# Antibody Fv variants against Mini-ribonuclease 3

The target is Mini-ribonuclease 3 from Bacillota: MNRDAFPNGQLPGSLELAYLGDTLWDLMVRTRLVRKGGRMRDLHRAAVKQVCAKAQSDALARIEAALTEEESAVVRRARNAKQTPPRNADPGDYHRATALEALVGWLYLNGQTARMDELMNAALPEEK

The starting Fv, with heavy (HC) and light (LC) chains each numbered sequentially: VH: QITLKESGPTLVKPTQTLTLTCTVSGFSLTKYAVHWIRQPPGKALEWLGVIWSDGDKRYNAAFMSRLTITKDNSKNQVVLTMNNMDPVDTATYYCARKTDGGPGFDYWGQGTLVTVSS VL: DIQMTQSPSSLSASVGDRVTITCKASQDISSFLAWYQQKPGKAPKLLIYDASKLQTGVPDRFSGSGYGTDFTFTISSLQPEDIATYFCQQYYSMPLTFGQGTKLEIK

This is the structural model for those sequences.
Amino acid sequence: MNRDAFPNGQLPGSLELAYLGDTLWDLMVRTRLVRKGGRMRDLHRAAVKQVCAKAQSDALARIEAALTEEESAVVRRARNAKQTPPRNADPGDYHRATALEALVGWLYLNGQTARMDELMNAALPEEK
Amino acid sequence: QITLKESGPTLVKPTQTLTLTCTVSGFSLTKYAVHWIRQPPGKALEWLGVIWSDGDKRYNAAFMSRLTITKDNSKNQVVLTMNNMDPVDTATYYCARKTDGGPGFDYWGQGTLVTVSS
Amino acid sequence: DIQMTQSPSSLSASVGDRVTITCKASQDISSFLAWYQQKPGKAPKLLIYDASKLQTGVPDRFSGSGYGTDFTFTISSLQPEDIATYFCQQYYSMPLTFGQGTKLEIK
Repeated sequence: MNRDAFPNGQLPGSLELAYLGDTLWDLMVRTRLVRKGGRMRDLHRAAVKQVCAKAQSDALARIEAALTEEESAVVRRARNAKQTPPRNADPGDYHRATALEALVGWLYLNGQTARMDELMNAALPEEK
Repeated sequence: QITLKESGPTLVKPTQTLTLTCTVSGFSLTKYAVHWIRQPPGKALEWLGVIWSDGDKRYNAAFMSRLTITKDNSKNQVVLTMNNMDPVDTATYYCARKTDGGPGFDYWGQGTLVTVSS
Repeated sequence: DIQMTQSPSSLSASVGDRVTITCKASQDISSFLAWYQQKPGKAPKLLIYDASKLQTGVPDRFSGSGYGTDFTFTISSLQPEDIATYFCQQYYSMPLTFGQGTKLEIK
């Protein structure tokens, strides 16, 4: 999929990118866990921990140093997008989670799947 | 033509506050982050911190208690303030920007040597 | 903080020689490593980013390789203008950290 699938080749806004990125992040987390193997109960627990807003906020913090200026612009724009966090979520974590998801969605729609995998591997905790 | 230039005092007494200004040209501070990096004579570079396009900041924890980075987008200026200077803070101070296509620093100011002594 | 350790600390070689410098990270940094050249009194110049990608305008005698913790920088045929200090930098996590440098001299 690419930009040409959208009207006038324009990418959607930050919240729509995050909407796509939420699904992509979850898919990538679960794919990584399946490759490592283990009992399905343990894989499920690990996936749930890695897709929550706090975990996504921490994941973004781990890769901020490695972002290009274009990628940083996507993250910053999405972090500043107007939204109402859930009552129980830390607002800062929620905004950073949205920013990570928007970055993932942006990379996907621009056909940068290799870069997406590279950043994903860096963003997740090393449990070797 | 992208340029960065550091300006400020070259001699500071211990306990004083250092203020350095990075003046940029050829790009907008509303679009690009600027980093401060220093190099003590004969030693490795030390990253001090960053201010992003939206005004958010991150500081190296080793300097965090006495370091402030601010900017004025309309004046194309990024300002480093470091309190309680000590002779070990003697270094060449750089401001720098990442390249467009990658995460490396390809745009540096010429640097300004700040000497801290009585 | 991620420590970057370079070997050797200094190196002397002849024009035309192949020169190799290594950089070791205190933890896995993926490929998030840059190499710089710095001449006395000058700001650093970016040569290599993402461990192996050549920066625009940099001669192709410079190259880099590695992943994880062990990285190598190579000059395939040393030129007189390559006298400088070379250092690595990780951008895996903040604070960004730099190697202590390798001083390269021509015999």

All structures here are computed, and each mutation's effect is inferred from the predicted interface rather than measured.

## Round 1

Q: What happens with HC A33→S / LC M94→F, in CDR-H1 and CDR-L3?

A: The variant is predicted to bind much more tightly and becomes the working design. HC S33 keeps alanine's backbone hydrogen bond to target E69 and adds another through its hydroxyl. LC F94 covers target E64 and A65, where methionine packed only against A65. HC K98 loses its contacts with target A65 and E69. Either mutation, or both, could account for the gain.

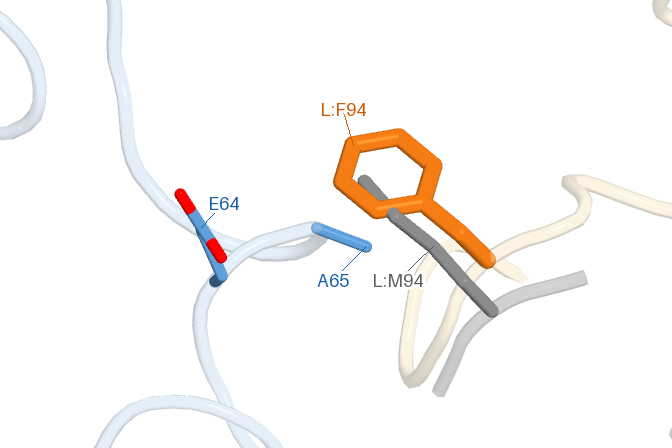
LC M94→F, with the old side chain gray, the new one orange, and target E64 and A65 blue. These views use one predicted model apiece and draw its polar contacts as dashes; the text goes by what most predictions agree on, which may be fewer bonds.

## Round 2

Q: How does HC S33→A / LC F94→Y compare?

A: It is expected to be a weaker binder. Alanine gives up the side-chain hydrogen bond to target E69, while tyrosine rests on target E64 and A65 as phenylalanine did. The missing bond is the likelier cause, though tyrosine is not tested alone.

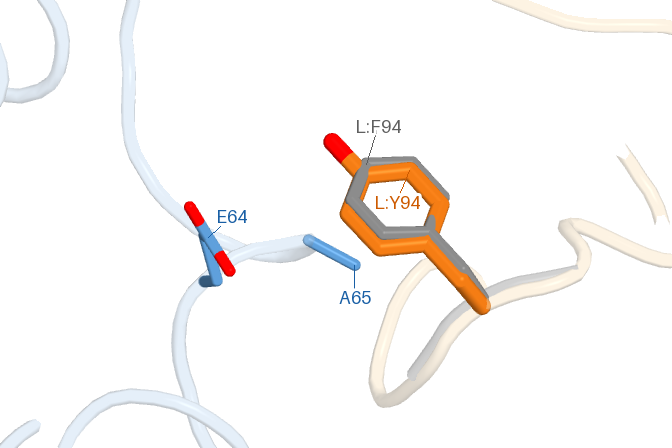
LC F94→Y beside target E64 and A65.

## Round 3

Q: What about HC D54→N / LC F94→R, in CDR-H2 and CDR-L3?

A: Predicted binding is much weaker. HC D54 had packed against target R76, paired with R79 and hydrogen-bonded to N80. Asparagine removes its charge, and arginine replaces the ring lying on target E64 and A65. The variant cannot be placed reliably, so its contacts are unknown.

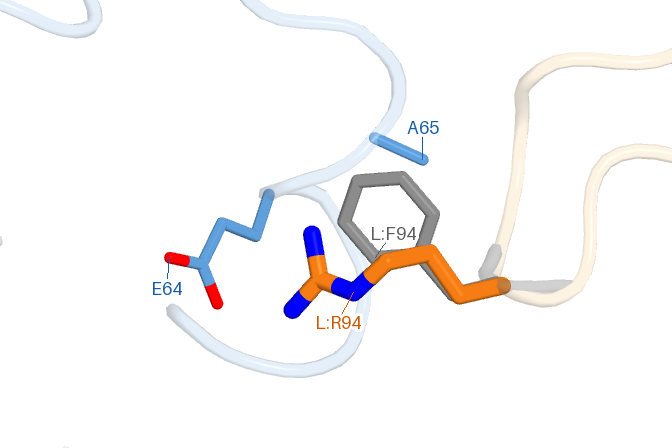
LC F94→R, overlaid on the working design's pose, with target E64 and A65.

## Round 4

Q: What follows from HC D54→W / LC F32→M, the latter in CDR-L1?

A: This pair is predicted to bind much more weakly. HC W54 lies against target S72 and R76 but loses the links to R79 and N80, and HC W52 stops packing against target R76. LC M32 retains the contacts with target A66, E118 and A122. Suspicion therefore falls mainly on trading an acid for a bulky ring beside the target's arginines.

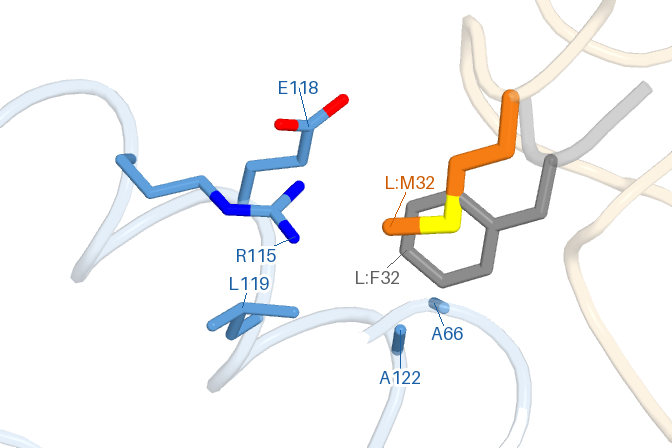
LC F32→M among target A66, E118 and A122.

## Round 5

Q: How does the Fv respond to HC P103→R / LC L96→V, in the two CDR3 loops?

A: It is expected to be a stronger binder, and both mutations carry forward. HC P103 only grazed target A66, L67 and T68, whereas arginine reaches target E118 to form a salt bridge, despite the positive R115 nearby. LC V96, like leucine, hardly meets target A65. The new bridge plausibly helps, but other contacts shift too: LC Y92 gains target R62, and HC D54 releases target R79 and N80.

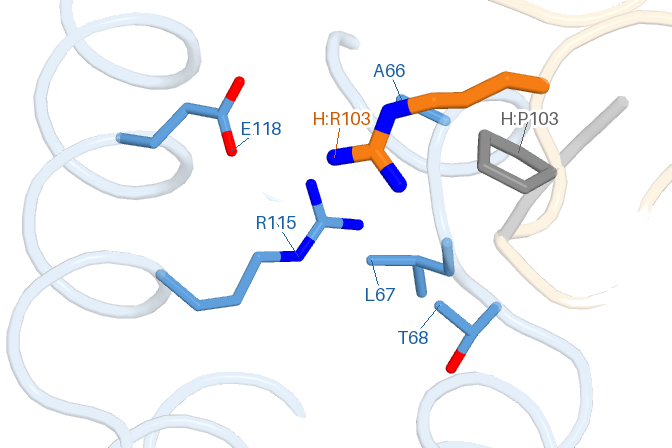
HC P103→R with target A66, L67, T68, R115 and E118.

## Round 6

Q: What does HC K98→R do in CDR-H3?

A: Predicted binding is about the same, so lysine stays. Both residues hydrogen-bond to the backbone of target A65. Arginine also reaches that of L67, with no evident benefit.

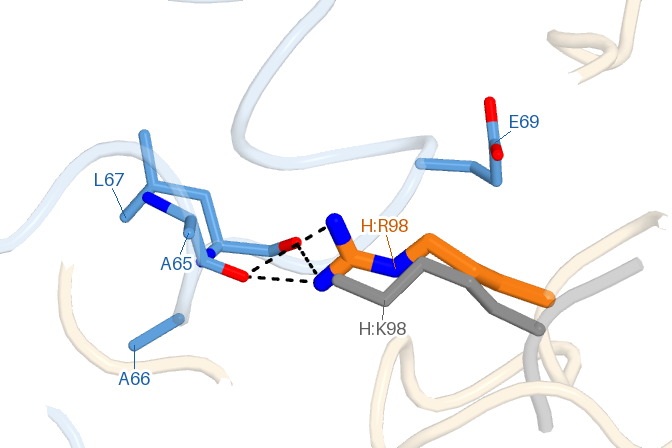
HC K98→R near target A65, A66, L67 and E69.

## Round 7

Q: And HC W52→K, in CDR-H2?

A: The mutant is predicted to bind more weakly. Lysine forms a salt bridge with target E64, but tryptophan's packing against target R76 is gone. A broad aromatic face suits arginine and appears to be worth more here than the new charge pair.

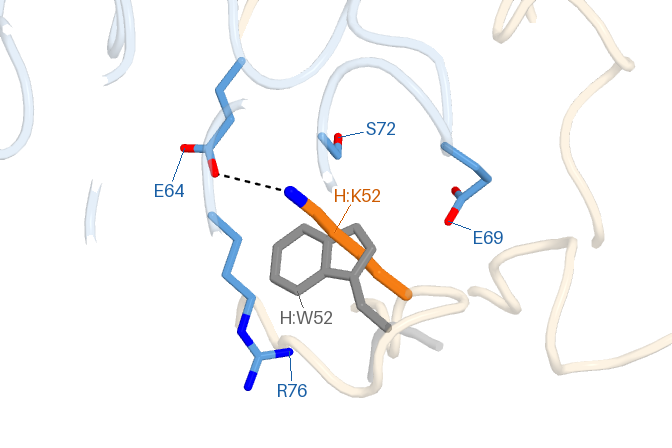
HC W52→K with target E64, E69, S72 and R76.

## Round 8

Q: What comes of HC G101→L, in CDR-H3?

A: Expected binding is essentially unchanged, and the working design keeps glycine. Either residue merely brushes target T68, so the added side chain seems to find little to pack against.

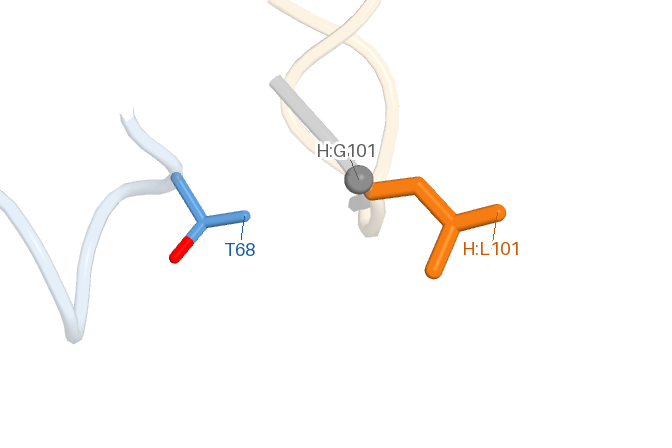
HC G101→L beside target T68.

## Round 9

Q: How does HC R103→D / LC Y92→F fare in the CDR3 loops?

A: A much weaker binder is expected. Aspartate puts a negative charge where arginine paired with target E118, which could cause repulsion. Phenylalanine lacks the hydroxyl that LC Y92 offered to the backbone of target A122. The modelled placement is too uncertain to confirm either explanation.

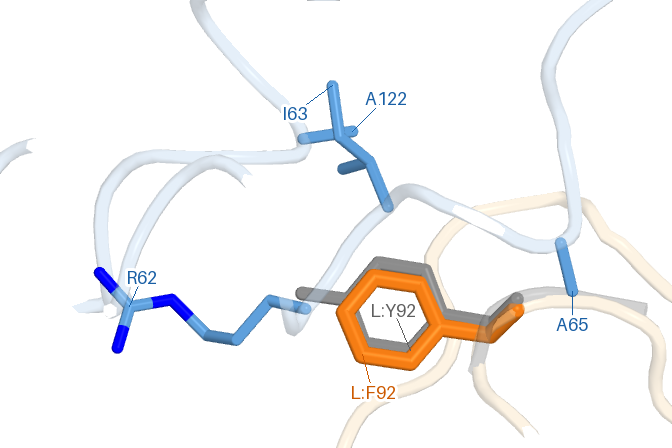
LC Y92→F, overlaid on the working design's pose, with target R62, I63, A65 and A122.

## Round 10

Q: What is the effect of LC Y92→L?

A: It is predicted to bind more tightly, giving a new working design. Leucine keeps the packing against target R62 and I63 but gives up A122. Its backbone now hydrogen-bonds to the backbone of target E64, A65 and A66, where tyrosine's reached only A65. The smaller side chain may let CDR-L3 settle closer to this helix.

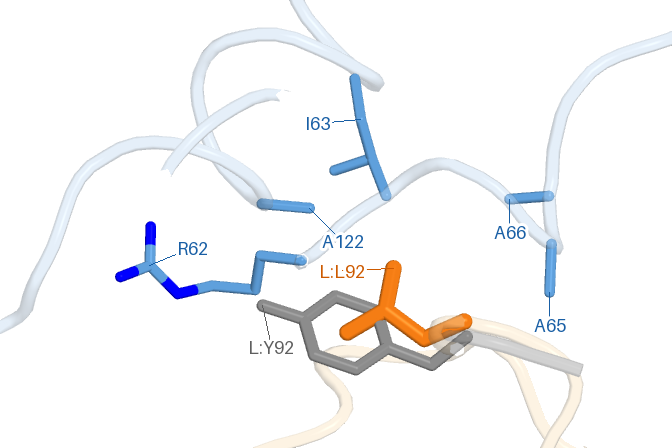
LC Y92→L among target R62, I63, A65, A66 and A122.

## Round 11

Q: Further along that loop, what about LC F94→S?

A: The variant is expected to be a weaker binder. Serine hydrogen-bonds to target E64 but loses the ring's packing over E64 and A65. HC W52 also loses a hydrogen bond to target S72. A small polar group apparently cannot replace the covered surface.

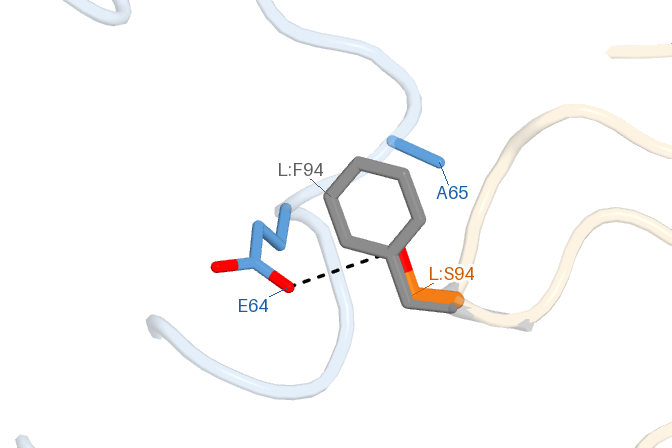
LC F94→S next to target E64 and A65.

## Round 12

Q: Where does LC D50→F / LC L92→F lead, in CDR-L2 and CDR-L3?

A: The pair is predicted to bind more weakly. LC F50 packs against target E118, removing a close approach between two acids. LC F92 adds packing with target A122 but loses the backbone bond to E64. A ring at LC 92 may again hinder the loop's fit, while the separate effect of LC F50 remains unknown.

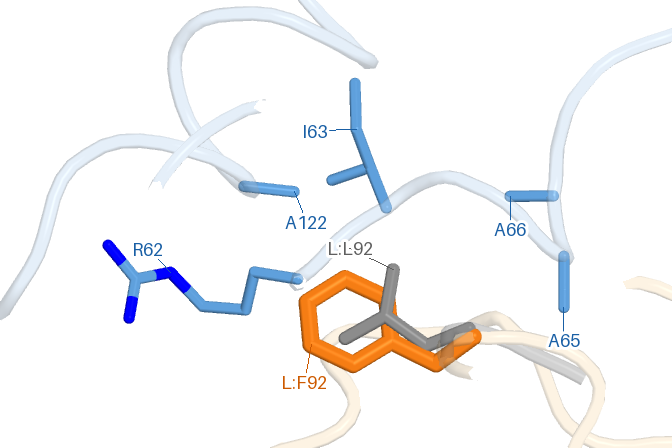
LC L92→F with target R62, I63, A65, A66 and A122.

## Round 13

Q: What happens with HC S53→R / LC S93→F, in CDR-H2 and CDR-L3?

A: Binding is predicted to be much weaker. HC S53 scarcely met target R76, while arginine pairs with target E70 and rests on A73. LC F93 packs against target A61 and R62, replacing serine's hydrogen bond to the R62 backbone. Their neighbours lose contacts: HC W52's bond to target S72, HC D54's packing against target R76, and LC L92's backbone bond to target A66. The added bulk may unsettle both loops.

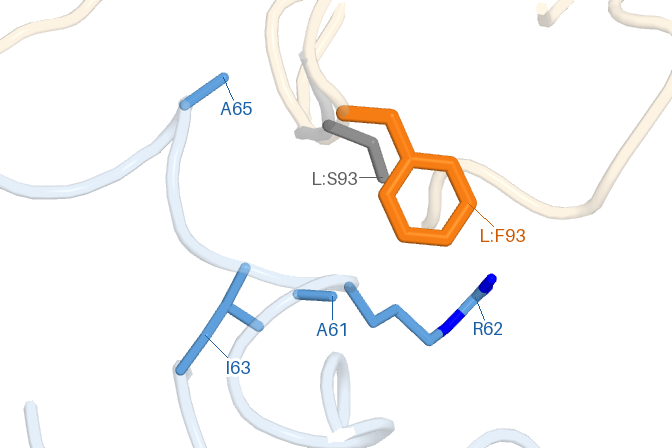
LC S93→F near target A61, R62, I63 and A65.

## Round 14

Q: How does HC S33→A / LC L92→Y compare?

A: It is expected to be a much weaker binder and is set aside. Alanine loses the hydroxyl bond to target E69. Tyrosine regains target A122 but forfeits the backbone bonds to E64 and A66. Round 10 already favors leucine, and the larger difference here suggests that HC S33 matters too.

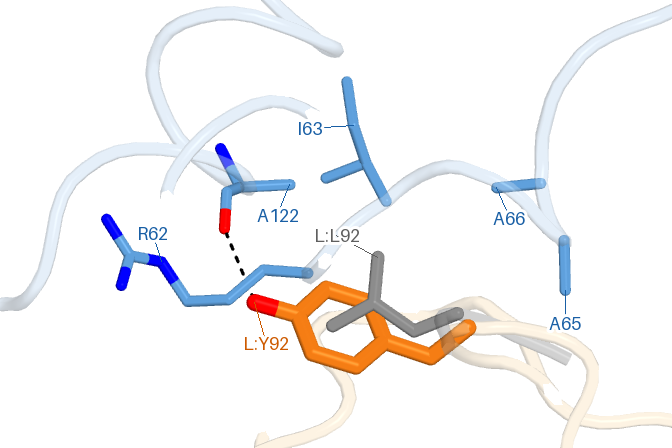
LC L92→Y beside target R62, I63, A65, A66 and A122.

## What this target wants

The best design combines HC A33→S / HC P103→R / LC Y92→L / LC M94→F / LC L96→V and is predicted to bind much more tightly than the start.

Its sequence is: VH: QITLKESGPTLVKPTQTLTLTCTVSGFSLTKYSVHWIRQPPGKALEWLGVIWSDGDKRYNAAFMSRLTITKDNSKNQVVLTMNNMDPVDTATYYCARKTDGGRGFDYWGQGTLVTVSS VL: DIQMTQSPSSLSASVGDRVTITCKASQDISSFLAWYQQKPGKAPKLLIYDASKLQTGVPDRFSGSGYGTDFTFTISSLQPEDIATYFCQQYLSFPVTFGQGTKLEIK

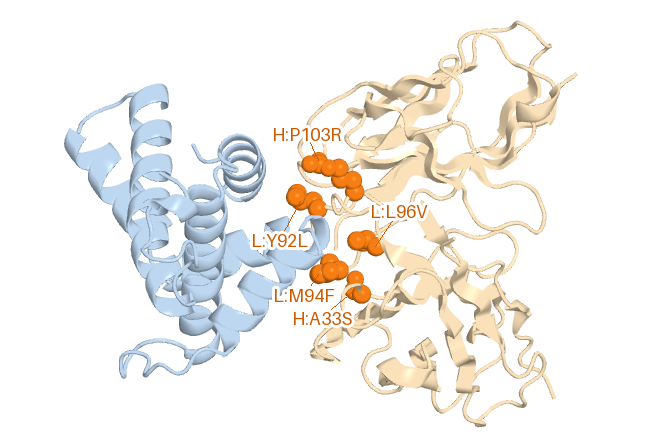
The final complex, with the target pale blue, the binder pale orange, and side chains that differ from the start as orange spheres.

The predictions favor a CDR-L3 that lies backbone to backbone with target E64 through A66, with leucine at LC 92, a small serine at LC 93 and phenylalanine at LC 94. Nearby, LC F32 covers target A66, E118 and A122.

On the heavy chain, they favor tryptophan at HC 52 against target R76. Paired mutations also point, less certainly, to a hydroxyl at HC 33 for target E69, an acid at HC 54 for the R76 and R79 patch, and arginine at HC 103 for target E118. HC D56 and HC R58 form salt bridges with target R79 and E64 respectively, but are never varied. HC 98 accepts lysine or arginine, and HC 101 glycine or leucine.

The predictions argue against rings at LC 92, serine at LC 94, lysine at HC 52, and enlarging HC 53 and LC 93 together. On this surface, a new side-chain contact tends to be a poor trade when it costs aromatic packing or backbone hydrogen bonds along the helix.